The target was the phosphomevalonate dehydratase small subunit-like domain-containing protein.

Target sequence: MEINCKKIVKGKTEGSILLLQKPINFLGMANTKTGEITISNQGQRTYKLRDKILVFPNSVGSSVGAYTIFALKYNTNSPNGMICTNKVDITTASGCAISDIPLALIDQDNYNLLVRTIDSYSIQSNEIRVTLDTEREIINVDLNKSL

Starting binder sequence: YLEKAFKEFKNYKGFVSVKSKRFFENGEIKKLKAEIVFKSGYPFEAFDAIIQLLDAFVKEYGVLLSDLKIKIKIEELKGLGLNKYKVEIIRIN

Predicted complex (target, then binder):
């Protein structure tokens, strides 16, 4: 499955998809030493960022979140790439730019398509591979887990 | 935009100094080097200043973030209780 995107920070990378449906406060939610992000409300869930393509709507909080993204990269605990929706926010864009983490935007329709695809597929598989190519402005989602 | 950002750096807690140099090729901006000095213990303020510098650079020269390479090196001046942030903003295209 191919999805068009808009380049924000250049790069080509791949990883397992990590789709989060809530805004991310990197300072408050990420542990830079462990590479874990914690999503609260209705029981806390903790996710590893390393080797992932992180998909999320936007970041929230101060520009200090950019420091958190940089510290994640410095500790080799960052996602391999990031995809957010609609508008780039200064925290995400700056953090990725200073950390050399590829970043792209997708529109709301493509984000909703990803959410539906992951939900229908996750019953059968725990890992979906994604390739982010910001130069070609293409996201490839590999739905063939058996490979 | 750059001069305004540099003037506002003095408002950051722990800020000590900034100096910068711009490099042009064929009349177009190619690179900016900045050295931003903060007292130790103010990494949040220092990174906020770096983000403001980056934002000011983008606005002043009308470039896209995707056309830039950014390098940051942090030098601890332990005998002085200072951290020096060496920032390079390089235009790739």
């Amino acid at each position: 499955m191919e999805i068009n995107c808009k380049k924000i920070v250049k790069g080509k990378t791949e990883g397992s998809i990590l789709l989060l449906q809530k805004p991310i406060n990197f300072l408050g939610m990420a542990n830079t030493k462990t590479g874990e992000i914690t999503i609260s409300n209705q029981g806390q869930r903790t996710y590893k960022l390393r080797d992932k393509i992180l998909v999320f709507p936007n970041s929230v909080g101060s520009s200090v979140g950019a420091y958190t993204i940089f510290a994640l990269k410095y500790n080799t605990n960052s996602p391999n790439g990031m995809i957010c929706t609609n508008k780039v926010d200064i925290t995400t864009a700056s953090g990725c730019a200073i950390s050399d983490i590829p970043l792209a935007l997708i529109d709301q329709d493509n984000y909703n398509l990803l959410v539906r695809t992951i939900d229908s597929y996750s019953i059968q598989s725990n890992e979906i591979r994604v390739t982010l190519d910001t130069e070609r402005e293409i996201i490839n989602v590999d739905l063939n887990k058996s490979l | 935009y750059l001069e305004k950002a540099f003037k506002e750096f003095k408002n950051y807690k722990g800020f000590v100094s900034v100096k910068s140099k711009r490099f042009f090729e064929n009349g177009e901006i190619k690179k900016l080097k900045a050295e931003i000095v903060f007292k130790s213990g103010y990494p949040f303020e220092a990174f906020d200043a770096i983000i403001q510098l980056l934002d000011a650079f983008v606005k002043e020269y009308g470039v896209l973030l995707s056309d830039l390479k950014i390098k940051i090196k942090i030098e601890e001046l332990k005998g002085l209780g200072l951290n020096k942030y060496k920032v390079e903003i390089i235009r790739i295209n």

All structures here were computed, and every statement about binding is a prediction from the score of a modelled interface, not a measurement.

The first variant, P43G, was predicted to bind more weakly than the starting sequence. Pro43, in the binder's second helix, had rested against target Tyr67, and with glycine there the binder could not be placed reliably. Losing the proline ring probably removed a small hydrophobic contact and loosened the backbone.

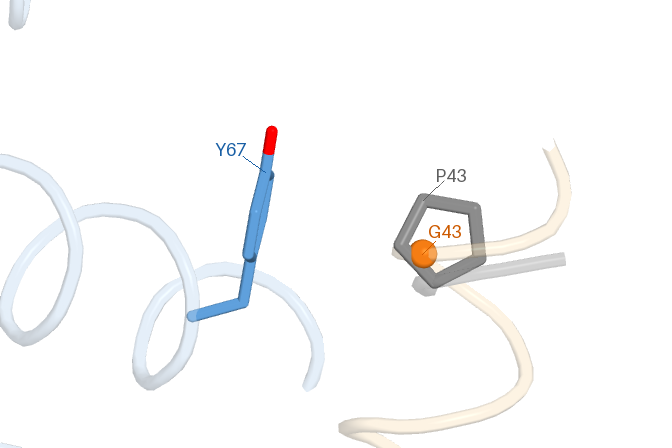
P43G beside target Tyr67, with the old side chain in gray, the new one in orange and the target in blue. Each close-up shows one of several predicted models, with close polar atoms joined by dashes; a bond that most other predictions lack is treated as absent in the text.

F47D was also inferior by the score. From the same helix, Phe47 had reached target Tyr67, Phe70 and Ile98, whereas the aspartate variant gave no trustworthy complex. A short, charged side chain would presumably pay to shed its water against this largely nonpolar patch and gain little in return.

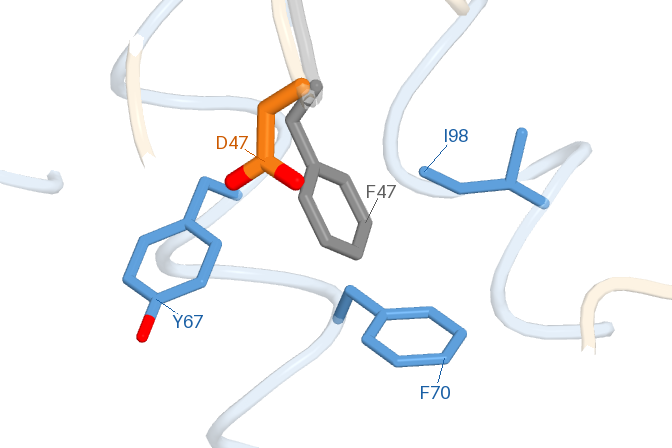
F47D, superimposed on the parent's pose, with target Tyr67, Phe70 and Ile98.

With I51V the modelled interface improved greatly, and this variant became the parent sequence. Ile51, in helix 2, had touched target Ala66 and Ser94; valine kept Ser94 and met Ile90 instead of Ala66. Binder Asp55 also reached Ile90, while Phe47 lost target Ile98. Removing one methylene may have let the helix settle closer to Ile90, although the contacts alone hardly explain so large a gain.

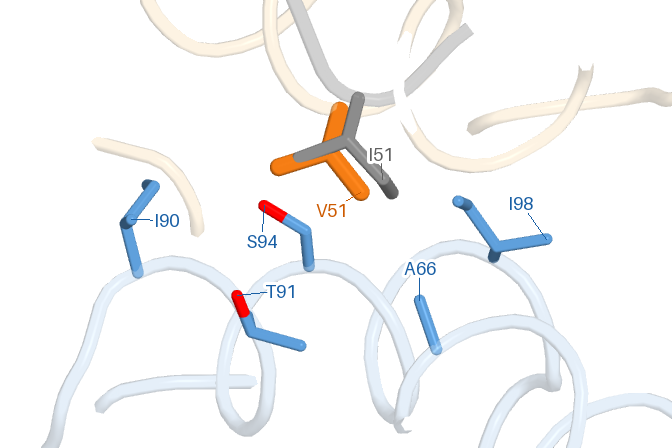
I51V among target Ala66, Ile90, Thr91, Ser94 and Ile98.

The pair V51H and L65F was predicted to bind far more weakly than the new parent. Val51 had lain against target Ile90 and Ser94, and Leu65, in a binder loop, against target Ala93 and Ala97. No dependable binding mode remained. Both edits put rings where aliphatic side chains had fitted, so crowding seems likely, but either could have been responsible.

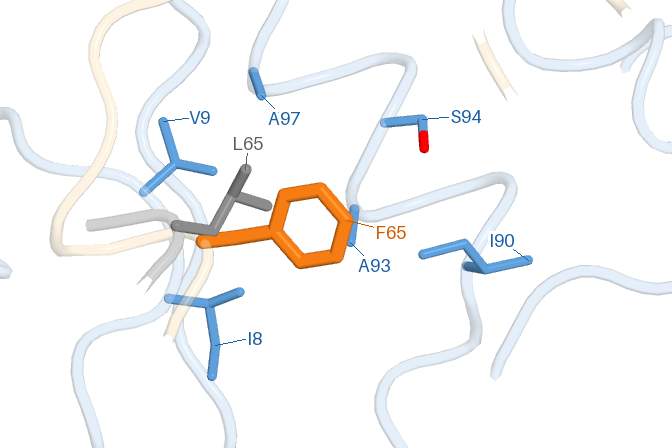
L65F with target Val9, Ala93, Ala97 and their neighbours.

Combining F47L and L54S made the modelled interface deteriorate sharply. In the parent, Phe47 contacted target Tyr67 and Phe70, and Leu54, further along helix 2, contacted target Ser94. The variant's position on the target was uncertain. Trading a ring for leucine and a leucine for a small polar residue probably stripped too much hydrophobic surface from the helix.

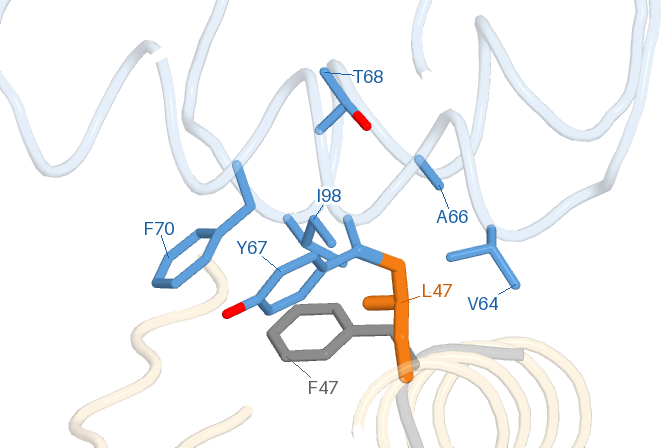
F47L near target Tyr67, Phe70, Ile98 and the surrounding residues.

L65Y, made alone, was far inferior by the score. Leucine had covered target Ala93 and Ala97, and with tyrosine no convincing complex formed. Alanines allow a partner to approach closely, which may leave little room for a rigid aromatic ring. This suggested that L65F could have contributed to the earlier loss, without clearing V51H.

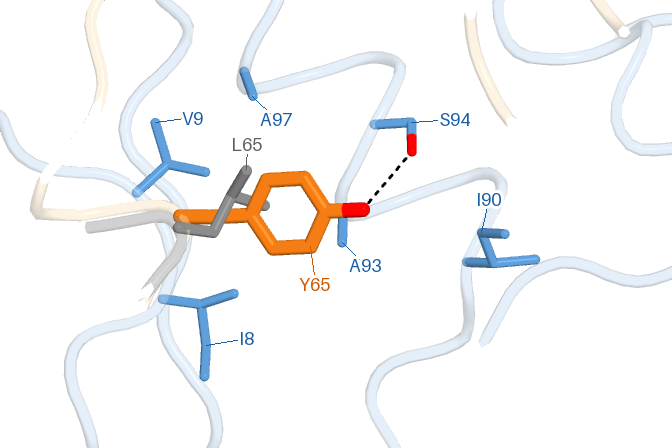
L65Y in the vicinity of target Val9, Ala93 and Ala97.

A variant carrying F44Y and I70V was predicted to bind more tightly, and both edits were carried forward. In helix 2, Phe44 had touched target Leu27, Val64 and Tyr67; tyrosine retained Leu27 and Tyr67. In strand 3, Val70 kept the isoleucine's contacts with target Ala97 and Ile98. Elsewhere, binder Ile50 gained target Ile98, and binder Ile74 gained target Phe70. The smaller valine may have let its neighbours approach, though neither edit was tested alone.

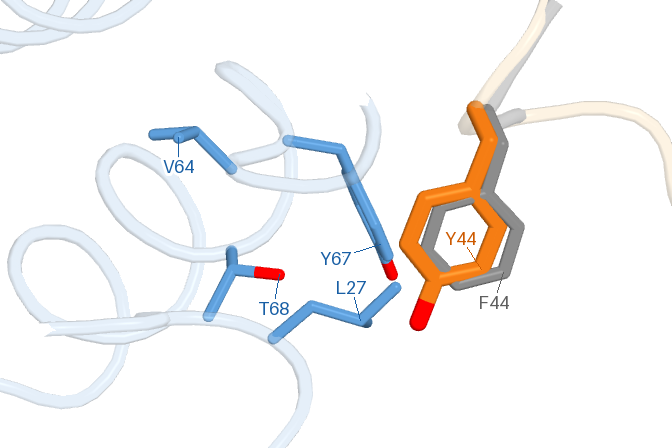
F44Y with target Leu27, Val64, Tyr67 and Thr68.

S66M together with I72Y gave much weaker predicted binding. The loop residue Ser66 had leaned on target Lys7 and formed a backbone-to-backbone hydrogen bond with target Ile8, while Ile72, in strand 3, touched target Ile98. The variant could not be positioned with confidence. Methionine might have disturbed the backbone pairing, or tyrosine might have pushed a hydroxyl into a nonpolar site.

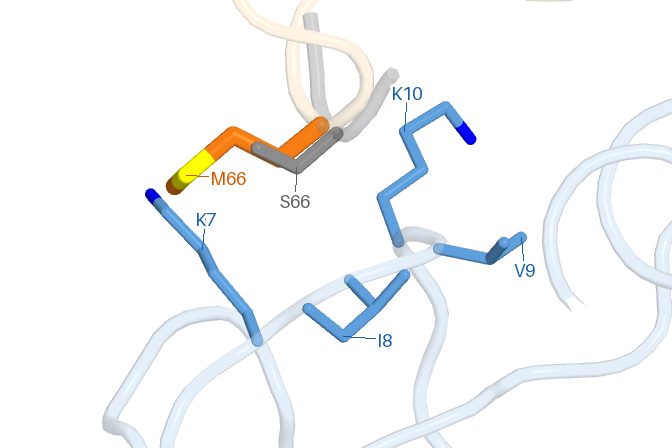
S66M, overlaid on the parent's pose, alongside target Lys7, Ile8, Val9 and Lys10.

The modelled interface deteriorated greatly with Y44V and V70F. Val44 kept target Tyr67 but exchanged Leu27 for Val64. The phenylalanine at binder position 70 met target Ala93, giving up the valine's contacts with Ala97 and Ile98. A hydrogen bond gained between binder Asp48 and target Ser63 did not compensate. Plausibly the new ring was too large for the valine's site, though losing the ring at position 44 may also have mattered.

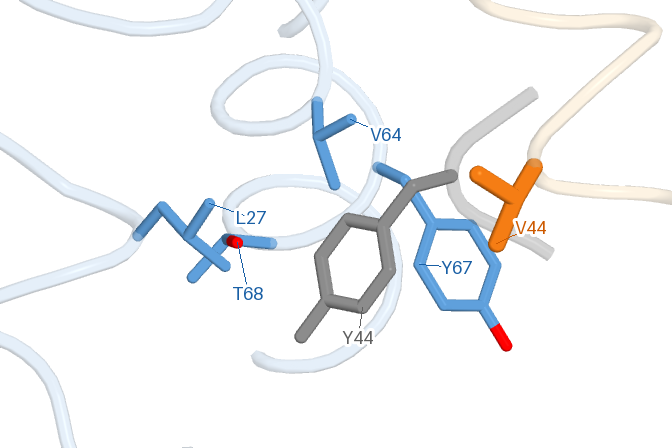
Y44V facing target Leu27, Val64, Tyr67 and Thr68.

Y44F with I72L was superior by the score and became the parent sequence. Restoring Phe44 recovered target Val64 alongside Leu27 and Tyr67. Leu72 reached both target Phe70 and Ile98, where the parent's isoleucine had reached only Ile98. Binder Val51 also gained target Thr91, and Ser66 nestled against target Ile8. Leucine branches further from the backbone than isoleucine, which may suit this patch, but the gain belonged to the pair.

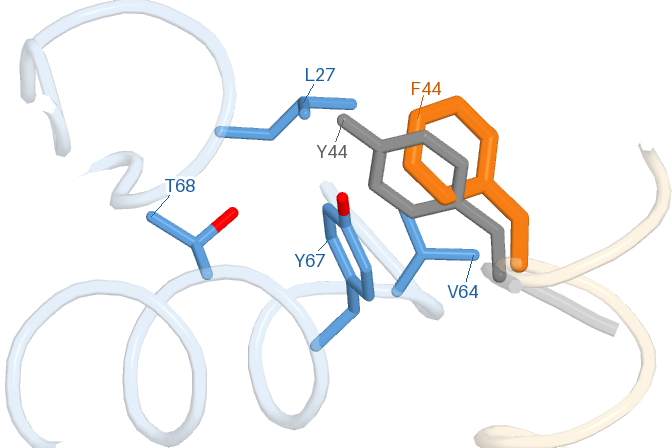
Y44F next to target Leu27, Val64, Tyr67 and Thr68.

Adding Y1F and V58L tightened predicted binding, and both were kept. Neither residue at the binder's N-terminus made a lasting target contact. Val58, in helix 2, had made none either, and its replacement only grazed target Ile90. Binder Leu65 meanwhile gained target Val9. The longer side chain may have extended the hydrophobic edge or steadied the helix, but these small contact changes leave the result largely unexplained.

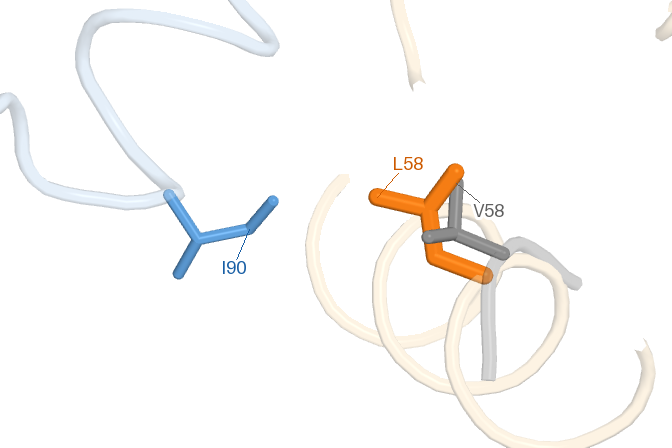
V58L and target Ile90.

The variant with L68A and V70E, both in strand 3, was far inferior to its parent by the score. Leu68 had only brushed target Lys10, whereas Val70 sat against target Ala97 and Ile98. No reliable arrangement of the two chains emerged. Burying a carboxylate against those nonpolar residues is the likelier cause, although shortening Leu68 could have weakened the binder's own packing.

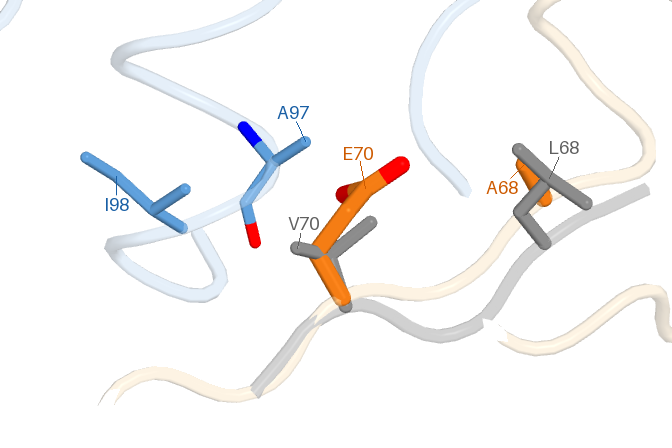
V70E and L68A, placed on the parent's pose, with target Ala97 and Ile98.

F23Y and I92E left predicted binding about the same, so the parent sequence was retained. Position 23, in strand 1, had no persistent target contact with either ring. At the binder's C-terminal loop, Ile92 had lain against target Lys10, and glutamate formed a salt bridge with it instead. Such a peripheral ion pair competes with water and may be worth no more than the contact it replaced.

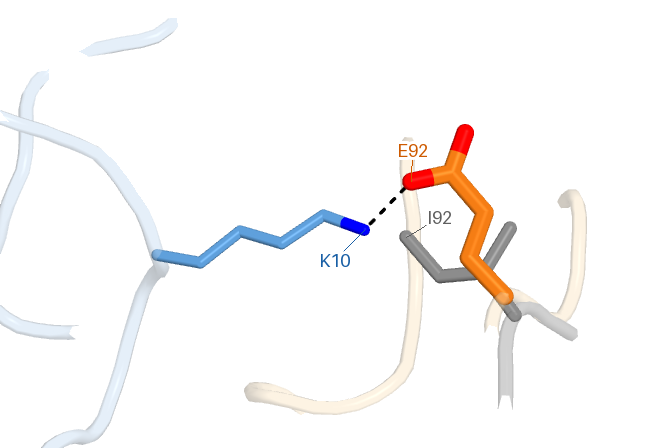
I92E beside target Lys10.

F47V plus D55M was predicted to bind much more weakly. Phe47 in this parent spanned target Tyr67, Phe70 and Ile98; valine kept the aromatic partners and touched Ala66, but lost Ile98. Met55 contacted target Ile90 as the aspartate had, while binder Val51 lost both Ile90 and Thr91. Valine may have underfilled the ring's site, or methionine may have displaced Val51 from its partners.

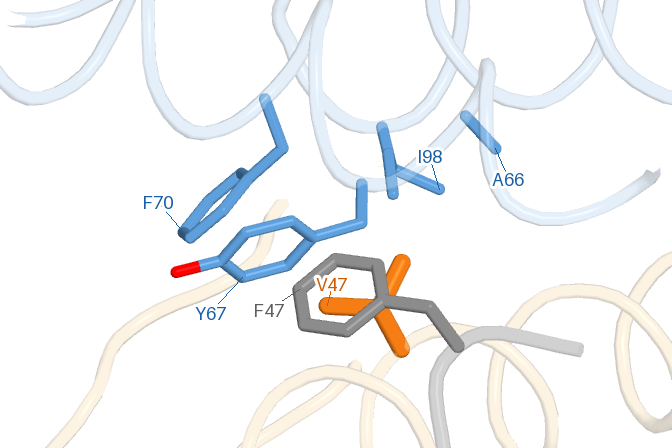
F47V among target Ala66, Tyr67, Phe70 and Ile98.

With D48L and L72F the modelled interface was essentially as good as before, and neither edit was kept. Asp48, in helix 2, had scarcely reached target Ser63, whereas leucine lay against Ser63 and Val64. Phe72 preserved the contacts with target Phe70 and Ile98, and binder Lys69 gained target Lys10. Extra contacts thus brought no clear benefit. Position 72 apparently accepted a ring, suggesting that the earlier loss with S66M and I72Y involved the methionine or the hydroxyl more than the ring itself.

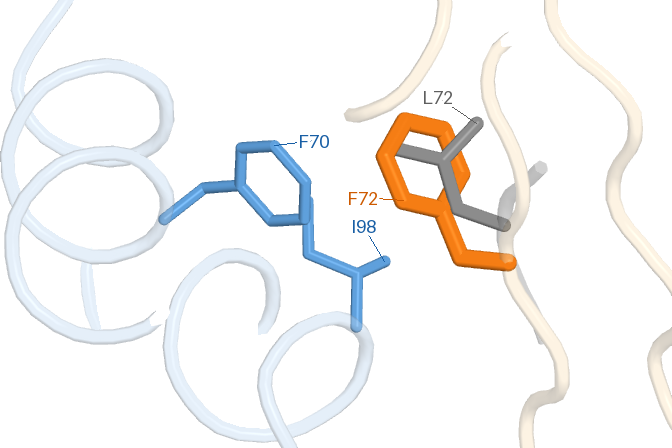
L72F with target Phe70 and Ile98.

E25K scored about level with the parent sequence and was not carried forward. Neither glutamate nor lysine at this strand 1 position held a contact with the target, which probably explains why reversing the charge mattered so little.

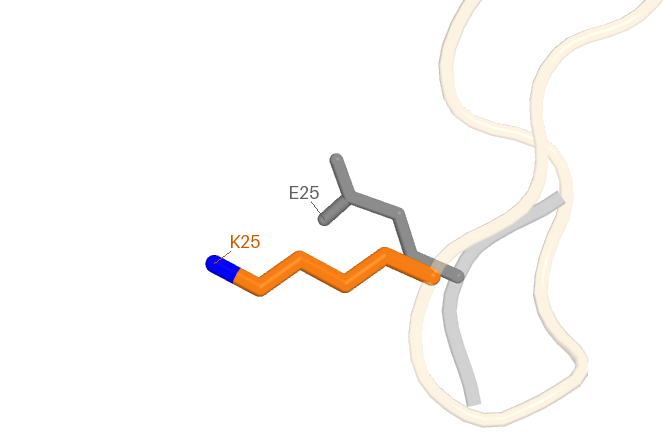
E25K, with no target residue near enough to be drawn.

The best design overall carried Y1F, I51V, V58L, I70V and I72L, with position 44 back at phenylalanine. It was predicted to bind far more tightly than the start, and its interface was modelled with confidence.

Final binder sequence: FLEKAFKEFKNYKGFVSVKSKRFFENGEIKKLKAEIVFKSGYPFEAFDAIVQLLDAFLKEYGVLLSDLKVKLKIEELKGLGLNKYKVEIIRIN

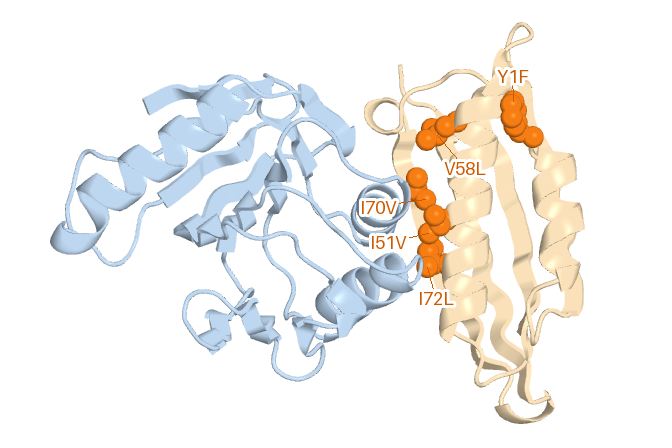
The whole final complex, with the target in pale blue, the binder in pale orange and side chains that differ from the start as orange spheres.

Taken together, the predictions favored a closely fitted hydrophobic surface built from helix 2, the following loop and strand 3. Around target Tyr67, they favored proline at binder position 43, an aromatic ring at 44, and phenylalanine at 47, which also reached target Phe70 and Ile98. Along the target helix from Ile90 to Ile98, they favored modest aliphatic side chains on the binder: valine at 51, the clearest single gain, leucine at 54 and 65, and valine at 70. Leucine or phenylalanine at 72, supported by Ile74, covered target Phe70, and the backbone of binder Ser66 paired with target Ile8.

The changes to avoid in the binder, by these predictions, were glycine at 43, charge at 47 or 70, smaller side chains at 47 or 54, and rings at 51, 65 or 70, although several of those preferences rest on paired edits. Changing charges at the rim or away from the interface offered no clear predicted gain.